# Variants of a minibinder against glutathione peroxidase

The target was glutathione peroxidase from Gigasporaceae.

Target sequence: MSAEHFHAQKVKDITGQEYKLDQLKGKFVLVVNVASKCGFTKQYTGLEKLYQDYNNNGQDFVILGFPCNQFGSQEPDTEENIQKFCKNTYNVSFPLFSKIEVNGSNADPLYSKVLNTFPDPKKDNPIKWNFTKFLIDREGNIIKRYEPNETPESIEGDISKLVKGETLSQ

Starting binder sequence: SLTPGEETARDLLAEYRMLLRATRRAKRRGDSPGDVRTLQDQAAAVRRYYLAAVAQGARERRQ

Backbone model:
């Protein structure tokens, strides 16, 4: 498996523990860079509902939330306080991770080597704002990038089709 | 009180204005053309998100 493959990556969960993405083989994954103080922060409610509706006891679908302070400095707090905020305000139960950079020379390899090369590996495709989303298939292939304003509710149709074994059109 | 779409629009407008100020500062500092373009691309994107939120808030207000 290539070092640039999604499942070859490893990250730190929000408590600082190693999290290897190869454990996600066979599942659809939505990867989201998040922030606590953004106009889109209320999307956490829809993300949690999407997770609960499609997770199927960990078998089908997982959301990975990556706190990032690079857009408007809207995630300034510690991982401990981020975790408390997400749980207390939005009841988030999907995995959250340690704060990372997603653009620039210090970007986490998950973004710099994998996600930001989609769809054209010859062109840098940096993250533009908080709540940018990537949909990953069961084999670790990136199938879609969603702009921040594409809500979890608007994404649900894609997830529903995929878990039923259908493909996404266009 | 504001509808959800109006709240999102208010916050995105502030974010857009912040990006415009950051772009002006980057130009004054002599930041690289690539760094300035990054801020301009973010501002253009947030402006689109703002306009979409304004339209959504108008629909919510009519309902």
């Amino acid at each position: 498996m290539s070092a640039e493959h999604f499942h070859a990556q490893k990250v730190k969960d929000i408590t600082g523990q190693e999290y290897k993405l190869d454990q996600l083989k066979g599942k659809f994954v939505l990867v989201v860079n998040v922030a606590s103080k953004c106009g889109f922060t209320k999307q956490y409610t829809g993300l949690e509902k999407l997770y609960q509706d499609y997770n199927n006891n960990g078998q089908d679908f997982v959301i990975l939330g990556f706190p990032c302070n690079q857009f408007g400095s809207q995630e300034p707090d510690t991982e401990e306080n981020i975790q408390k905020f997400c749980k207390n305000t939005y009841n988030v139960s999907f995995p959250l991770f340690s704060k990372i950079e997603v653009n620039g020379s210090n970007a986490d390899p998950l973004y710099s080597k994998v996600l930001n090369t989609f769809p054209d590996p010859k062109k840098d495709n940096p993250i533009k704002w908080n709540f940018t989303k990537f949909l990953i298939d069961r084999e670790g292939n990136i199938i879609k990038r969603y702009e921040p304003n594409e809500t979890p509710e608007s994404i649900e149709g894609d997830i529903s089709k995929l878990v039923k074994g259908e493909t996404l059109s266009q | 009180s504001l509808t959800p779409g109006e709240e999102t629009a208010r916050d995105l407008l502030a974010e857009y204005r912040m990006l415009l100020r950051a772009t002006r500062r980057a130009k004054r500092r002599g930041d690289s053309p690539g760094d300035v373009r990054t801020l301009q691309d973010q501002a253009a994107a947030v402006r689109r998100y703002y306009l979409a939120a304004v339209a959504q808030g108008a629909r919510e207000r009519r309902q």

All structures and effects on binding were predicted by computer rather than measured.

## The helical face opposite target Phe40 and Trp129

The first mutant combined Thr8Met and Glu15Ile. In the starting design, which served as the reference, binder Thr8 touched target Phe40, while binder Glu15 hydrogen-bonded to the target's Gln74, Trp129 and Gly39 backbone. The mutant was predicted to lose much of its affinity, and no reliable complex emerged. Isoleucine cannot make those hydrogen bonds, a plausible cause, although Met8 may have contributed.

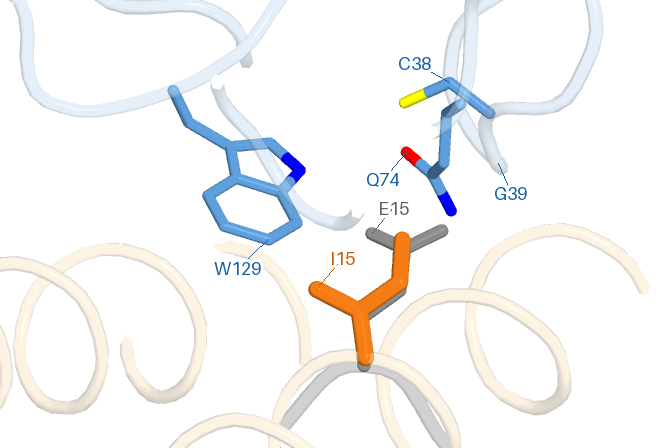
Glu15Ile is overlaid on the reference pose near target Gly39, Gln74 and Trp129, with the old side chain gray, the new one orange and target residues blue. Only one of the repeated predictions is pictured each time, with dashes for its possible hydrogen bonds; the discussion ignores those that don't recur across predictions.

Tyr49Arg replaced a binder ring that lay against target Phe40, Pro148 and Asn149 and hydrogen-bonded to Glu147. Following this change, the predicted complex was far less stable, and its geometry was uncertain. Arginine could in principle pair with Glu147, but its flexible, charged chain probably substituted poorly for an aromatic surface.

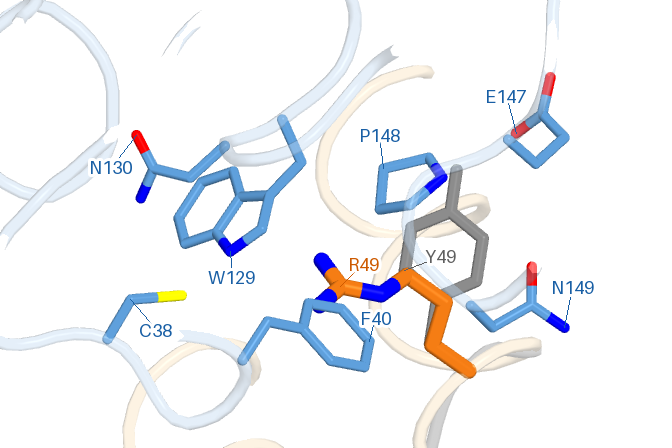
Tyr49Arg is overlaid on the reference pose near target Phe40, Glu147 and Pro148.

Tyr49Gln put a neutral amide in place of the same ring beside target Phe40 and Pro148. This mutant was predicted to be a far weaker binder than the reference and could not be placed reliably. Hydrogen-bonding ability alone was apparently insufficient here.

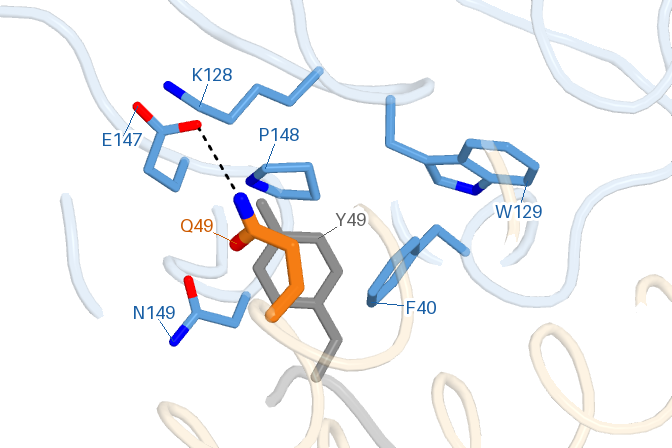
Tyr49Gln is shown with target Phe40, Glu147, Pro148 and Asn149.

Thr8Arg and Leu19Val altered binder residues that touched target Phe40 and Trp129, respectively. With both in place, the binder was expected to hold the target far more loosely. No dependable pose was found. A charge beside one aromatic ring or a shorter reach toward the other could have been responsible.

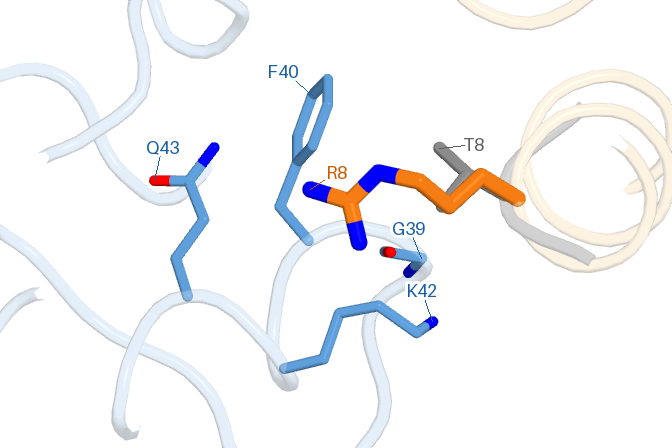
Thr8Arg is superimposed on the reference pose beside target Phe40 and Lys42.

Gln42Met changed a residue of the binder's second helix that rested against target Phe71 and Lys128. When it was introduced, predicted binding was essentially unchanged, and the starting design remained the reference. Methionine touched target Phe71 and Trp129, and binder Tyr49 also reached Trp129. The position seemed to accept either a polar or a nonpolar flexible chain of this size.

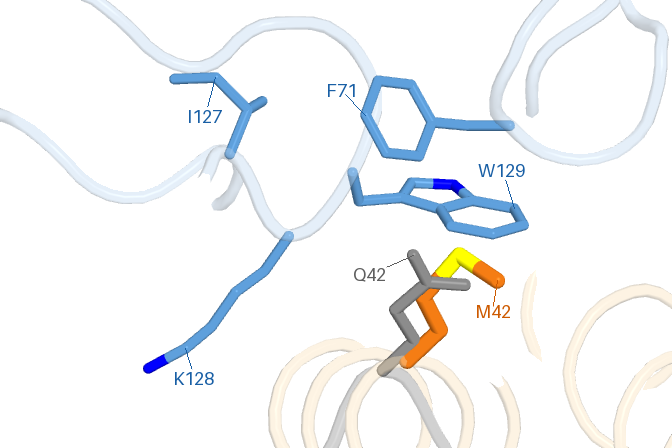
Gln42Met is shown with target Phe71, Lys128 and Trp129.

Leu12Phe and Glu15Phe placed two rings on the first helix, where leucine had touched target Phe40 and glutamate had bonded to Gly39, Gln74 and Trp129. The predicted outcome for target engagement was a large loss, with no well-defined complex. Lost hydrogen bonds, crowding or both may explain it.

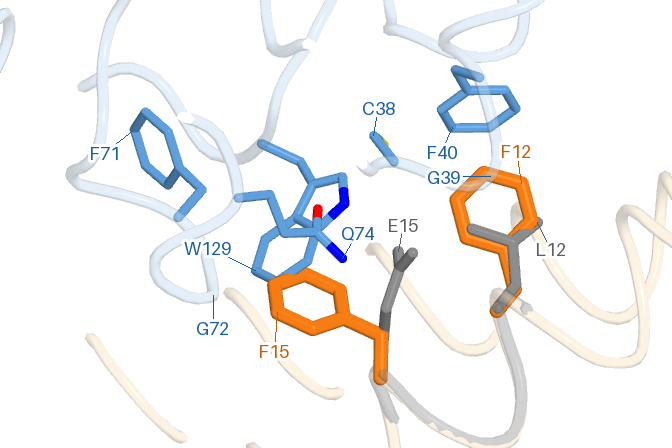
Leu12Phe and Glu15Phe are overlaid on the reference pose near target Phe40, Gln74 and Trp129.

Leu19Trp enlarged a binder side chain that lay against target Trp129. The mutant was predicted to lose a great deal of affinity, and its placement was unresolved. Two indole rings can pack together, but the space occupied by leucine was probably too small for one.

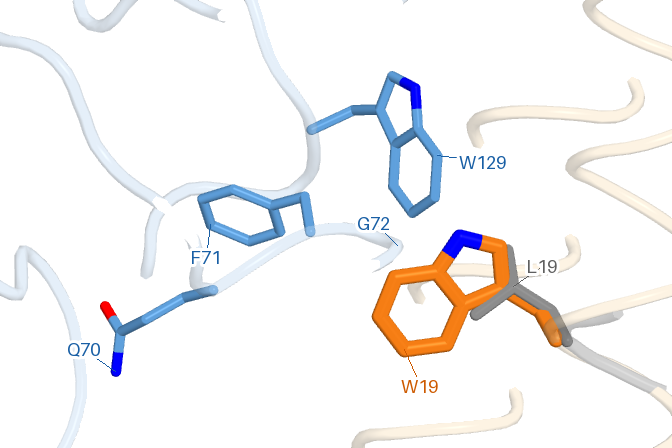
Leu19Trp is superimposed on the reference pose near target Phe71 and Trp129.

Val46Lys changed the second-helix valine that also met target Trp129. Following the change, the computed complex was much less stable and had no trustworthy arrangement. Lysine is longer than valine and costly to remove from water, so both size and charge may have counted against it.

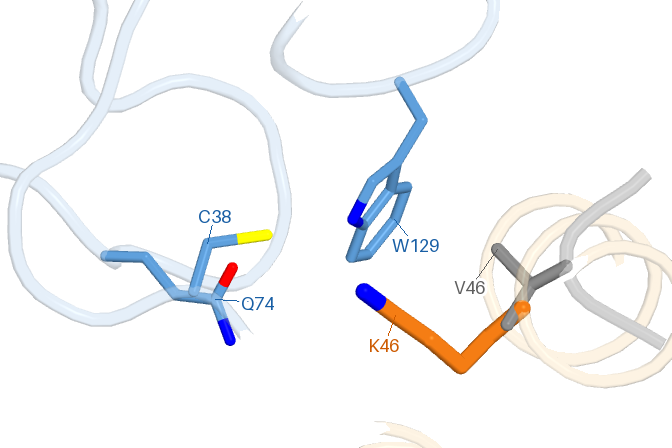
Val46Lys is shown with target Cys38, Gln74 and Trp129.

## Around target Glu147 and Pro148

Glu15His and Tyr49Val replaced the binder's hydrogen-bonding partners for target Gly39, Gln74 and Trp129 on one helix and for Glu147 on the other. The double mutant was predicted to be a much weaker binder than the reference. No convincing pose emerged, and the loss of the carboxylate could not be separated from that of the tyrosine ring.

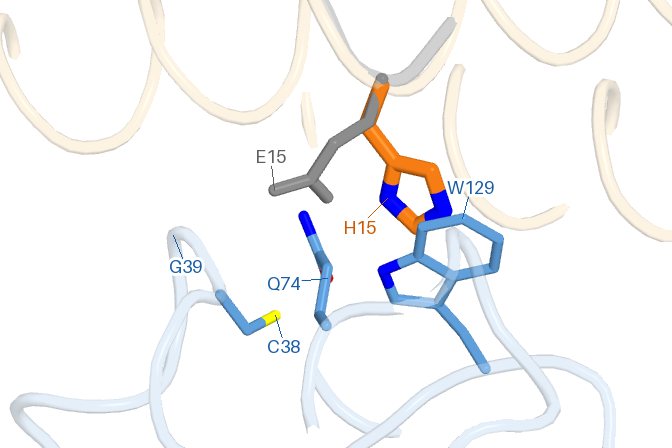
Glu15His is overlaid on the reference pose beside target Gly39, Gln74 and Trp129.

Ala45Glu changed a binder residue touching target Lys128, and Tyr49His put a smaller ring at the contact with target Phe40, Glu147, Pro148 and Asn149. With this pair, the binder was expected to bind far more loosely. Glu45 still touched Lys128 but lay near the like charge of Glu147, while His49 retained only Phe40 and Pro148. Binder Glu15 also lost target Trp129. Repulsion and lost contacts probably outweighed gains elsewhere, including a salt bridge from binder Asp11 to target Lys42.

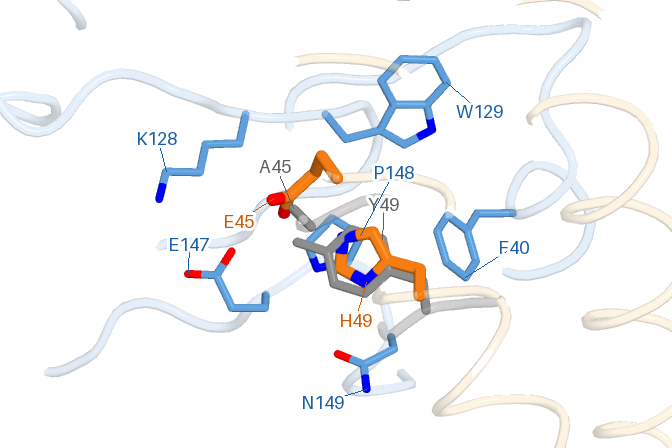
Ala45Glu and Tyr49His are shown with target Phe40, Lys128, Glu147 and Pro148.

## The edges near target Lys42 and Phe71

Glu7Gln and Thr8Leu changed neighbors on the first helix, where Glu7 only grazed target Lys42 and Thr8 touched target Phe40. When they were introduced, predicted binding improved, and this mutant became the reference. Gln7 made no lasting contact, whereas Leu8 lay against both Gly39 and Phe40 of the target. Broader nonpolar packing was a reasonable explanation, although neither change was tested alone.

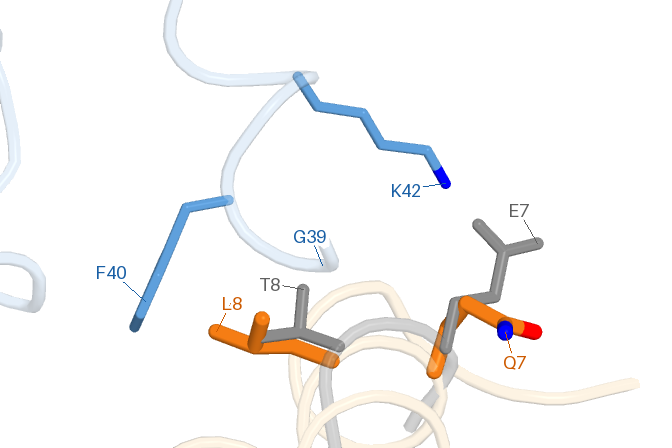
Glu7Gln and Thr8Leu are shown with target Gly39, Phe40 and Lys42.

Met18Val and Gln42Tyr were made in this new reference, where binder Met18 touched target Gly72 and binder Gln42 met target Phe71 and Trp129. The computed outcome for engagement was a large loss, and the binder could not be positioned with confidence. Valine may have been too short, or tyrosine too bulky for a site that had accepted methionine.

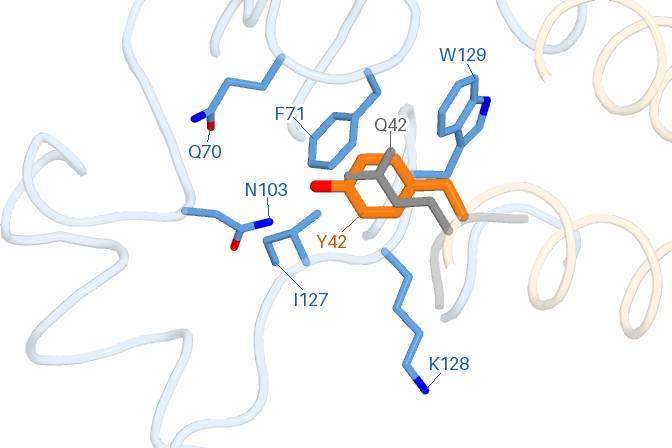
Gln42Tyr is shown with target Gln70, Phe71, Lys128 and Trp129.

Ala22Met lengthened a binder residue that had no persistent contact with the target. The mutant was predicted to lose affinity. Methionine likewise found no steady partner, so local contacts did not explain the result. Elsewhere, binder Arg48 came near target Lys128, a possible source of repulsion.

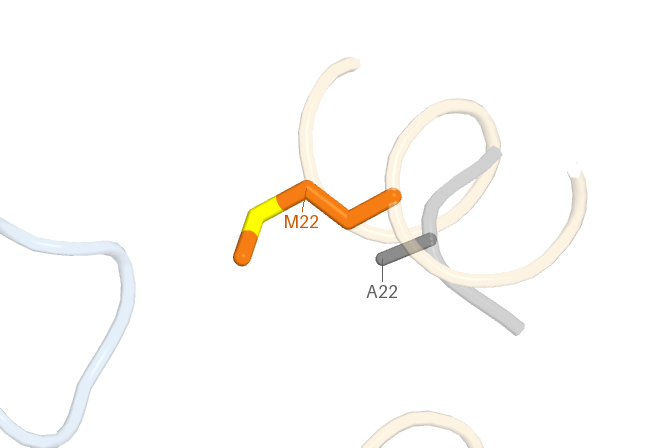
Ala22Met is shown with no target residue close enough to be drawn.

## The contacts around target Gly39, Gln74 and Trp129

Glu15Met exchanged the carboxylate bonded to target Gly39, Gln74 and Trp129 for a nonpolar chain of similar length. Following this change, the modelled complex was far less stable. Met15 still touched Trp129 but made none of the hydrogen bonds, and binder Met18 lost target Gly72. A new bond from binder Asp11 to the Gly39 backbone apparently could not compensate. This single change suggested that packing alone was insufficient at position 15.

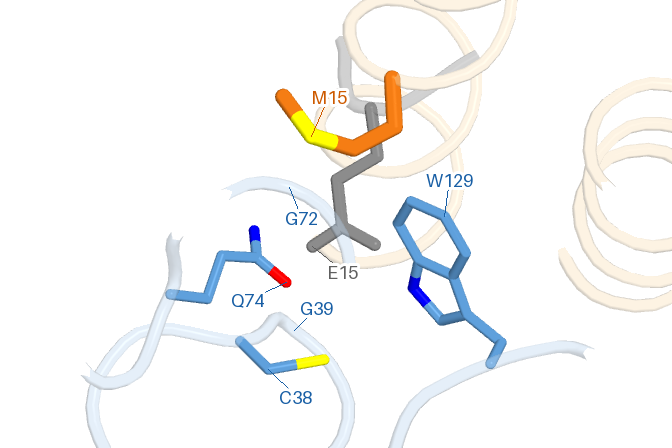
Glu15Met is shown with target Gly39, Gly72, Gln74 and Trp129.

Val46Tyr and Tyr49Met altered the binder's valine against target Trp129 and its ring against target Phe40, Glu147, Pro148 and Asn149. This mutant was predicted to be a far weaker binder, with no reliable pose. Tyrosine may have crowded Trp129, while methionine lacked both the ring and the hydroxyl used at position 49.

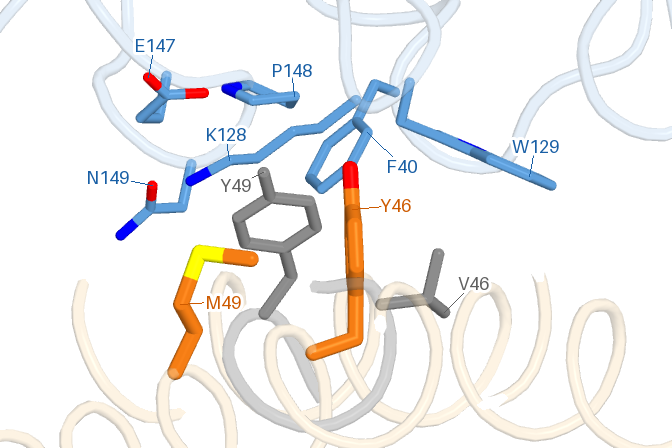
Val46Tyr and Tyr49Met are shown with target Phe40, Trp129, Glu147 and Pro148.

Glu15Gln and Ala45Gln placed amides at the binder positions that bonded to target Gly39, Gln74 and Trp129 and that touched Lys128, respectively. With both present, the binder was expected to hold the target much more loosely. Gln45 kept the Lys128 contact, but Gln15 merely touched target Cys38, and binder Asp11 lost Gly39. Because glutamine closely matches glutamate in shape, the missing bonds pointed to a need for the carboxylate, though Gln45 could not be excluded as a cause.

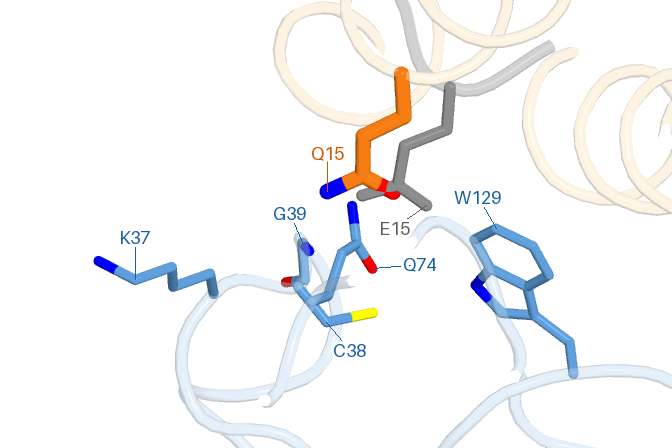
Glu15Gln is shown with target Cys38, Gly39, Gln74 and Trp129.

Asp11Val and Glu15Ala replaced two binder acids, one resting on target Gly39 and the other bonded to Gly39, Gln74 and Trp129. When they were introduced, predicted binding was greatly weakened, and no clear pose remained. Alanine's inability to make those bonds offered one explanation, but the change at position 11 may also have mattered.

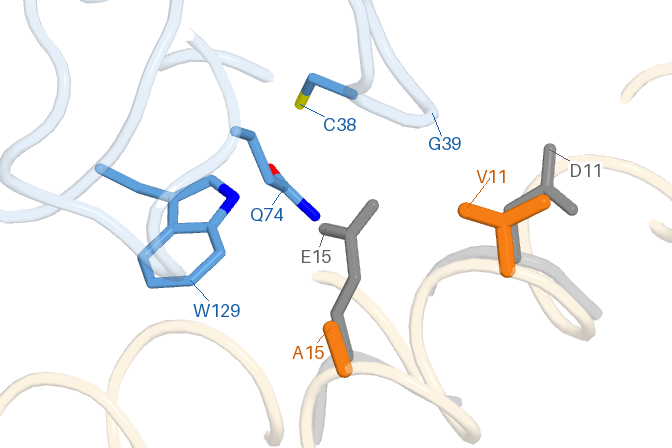
Asp11Val and Glu15Ala are shown with target Gly39, Gln74 and Trp129.

Glu15Asp shortened by one methylene the binder acid that bonded to target Gly39, Gln74 and Trp129. The predicted outcome for engagement was a large improvement, and the mutant became the reference. Asp15 kept the bonds to the Gly39 backbone and Gln74, and touched Trp129 without hydrogen-bonding to it. Binder Asp11 gained a salt bridge with target Lys42, and binder Leu12 and Met18 reached Gly39 and Gln74, respectively, although Leu8 lost Gly39. The shorter acid probably let the helix settle more favorably against the target.

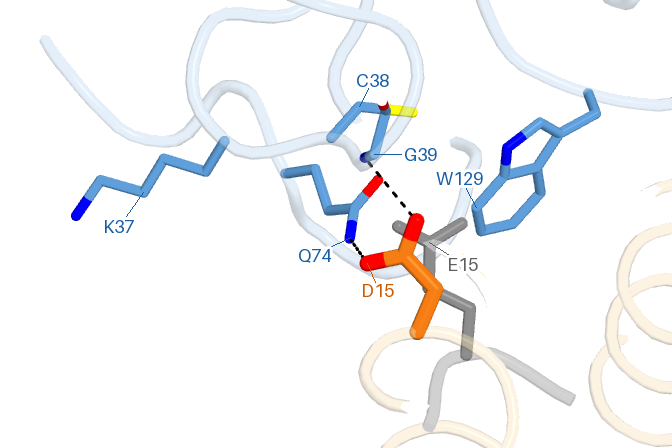
Glu15Asp is shown with target Cys38, Gly39, Gln74 and Trp129.

Val46Leu and Ala52His enlarged two binder residues, the first packed against target Trp129 and the second only brushing Asn149. The mutant was predicted to lose affinity and was not retained. Both new residues kept those contacts, but binder Gln42 lost a hydrogen bond to the backbone of target Gly72. Added bulk at either position may have shifted the second helix.

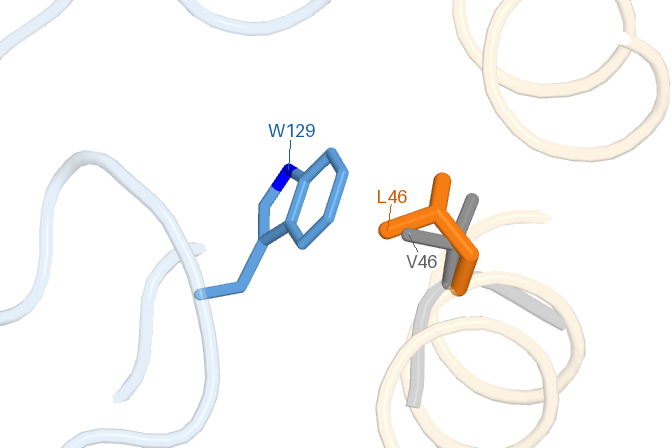
Val46Leu is shown beside target Trp129.

## The interface as a whole

The best design carried Glu7Gln, Thr8Leu and Glu15Asp. It had a confidently modelled interface and was predicted to bind far better than the starting design.

Final binder sequence: SLTPGEQLARDLLADYRMLLRATRRAKRRGDSPGDVRTLQDQAAAVRRYYLAAVAQGARERRQ

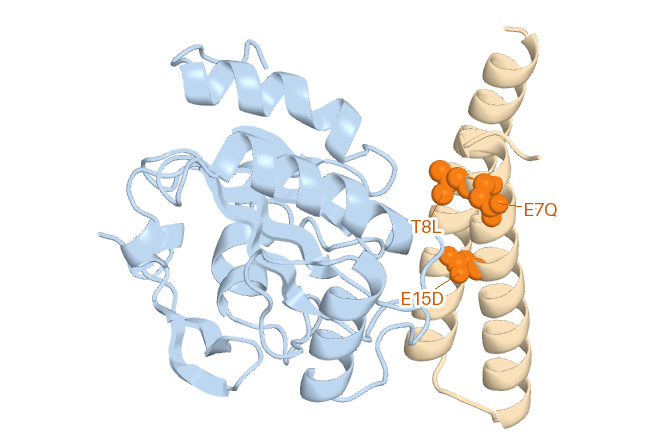
The final complex is shown with the target pale blue, the binder pale orange and the side chains changed by Glu7Gln, Thr8Leu and Glu15Asp as orange spheres.

The predictions favored a short acid at binder position 15, bonded to the target's Gly39 backbone and Gln74, and a tyrosine at 49, packed against target Phe40 and Pro148 and bonded to Glu147. Around these, the best design used aliphatic side chains: Leu8 and Leu12 against target Phe40, Leu19 and Val46 against Trp129, and Met18 against Gly72 and Gln74. Binder Asp11 paired with target Lys42, and position 42 accepted glutamine or methionine.

The predictions disfavored every mutant lacking the acid at 15 or the tyrosine at 49, as well as tryptophan at 19, methionine at 22 and lysine at 46. Less certainly, because the evidence came from paired changes, they also argued against extra bulk at 46 and an acid at 45 beside target Glu147.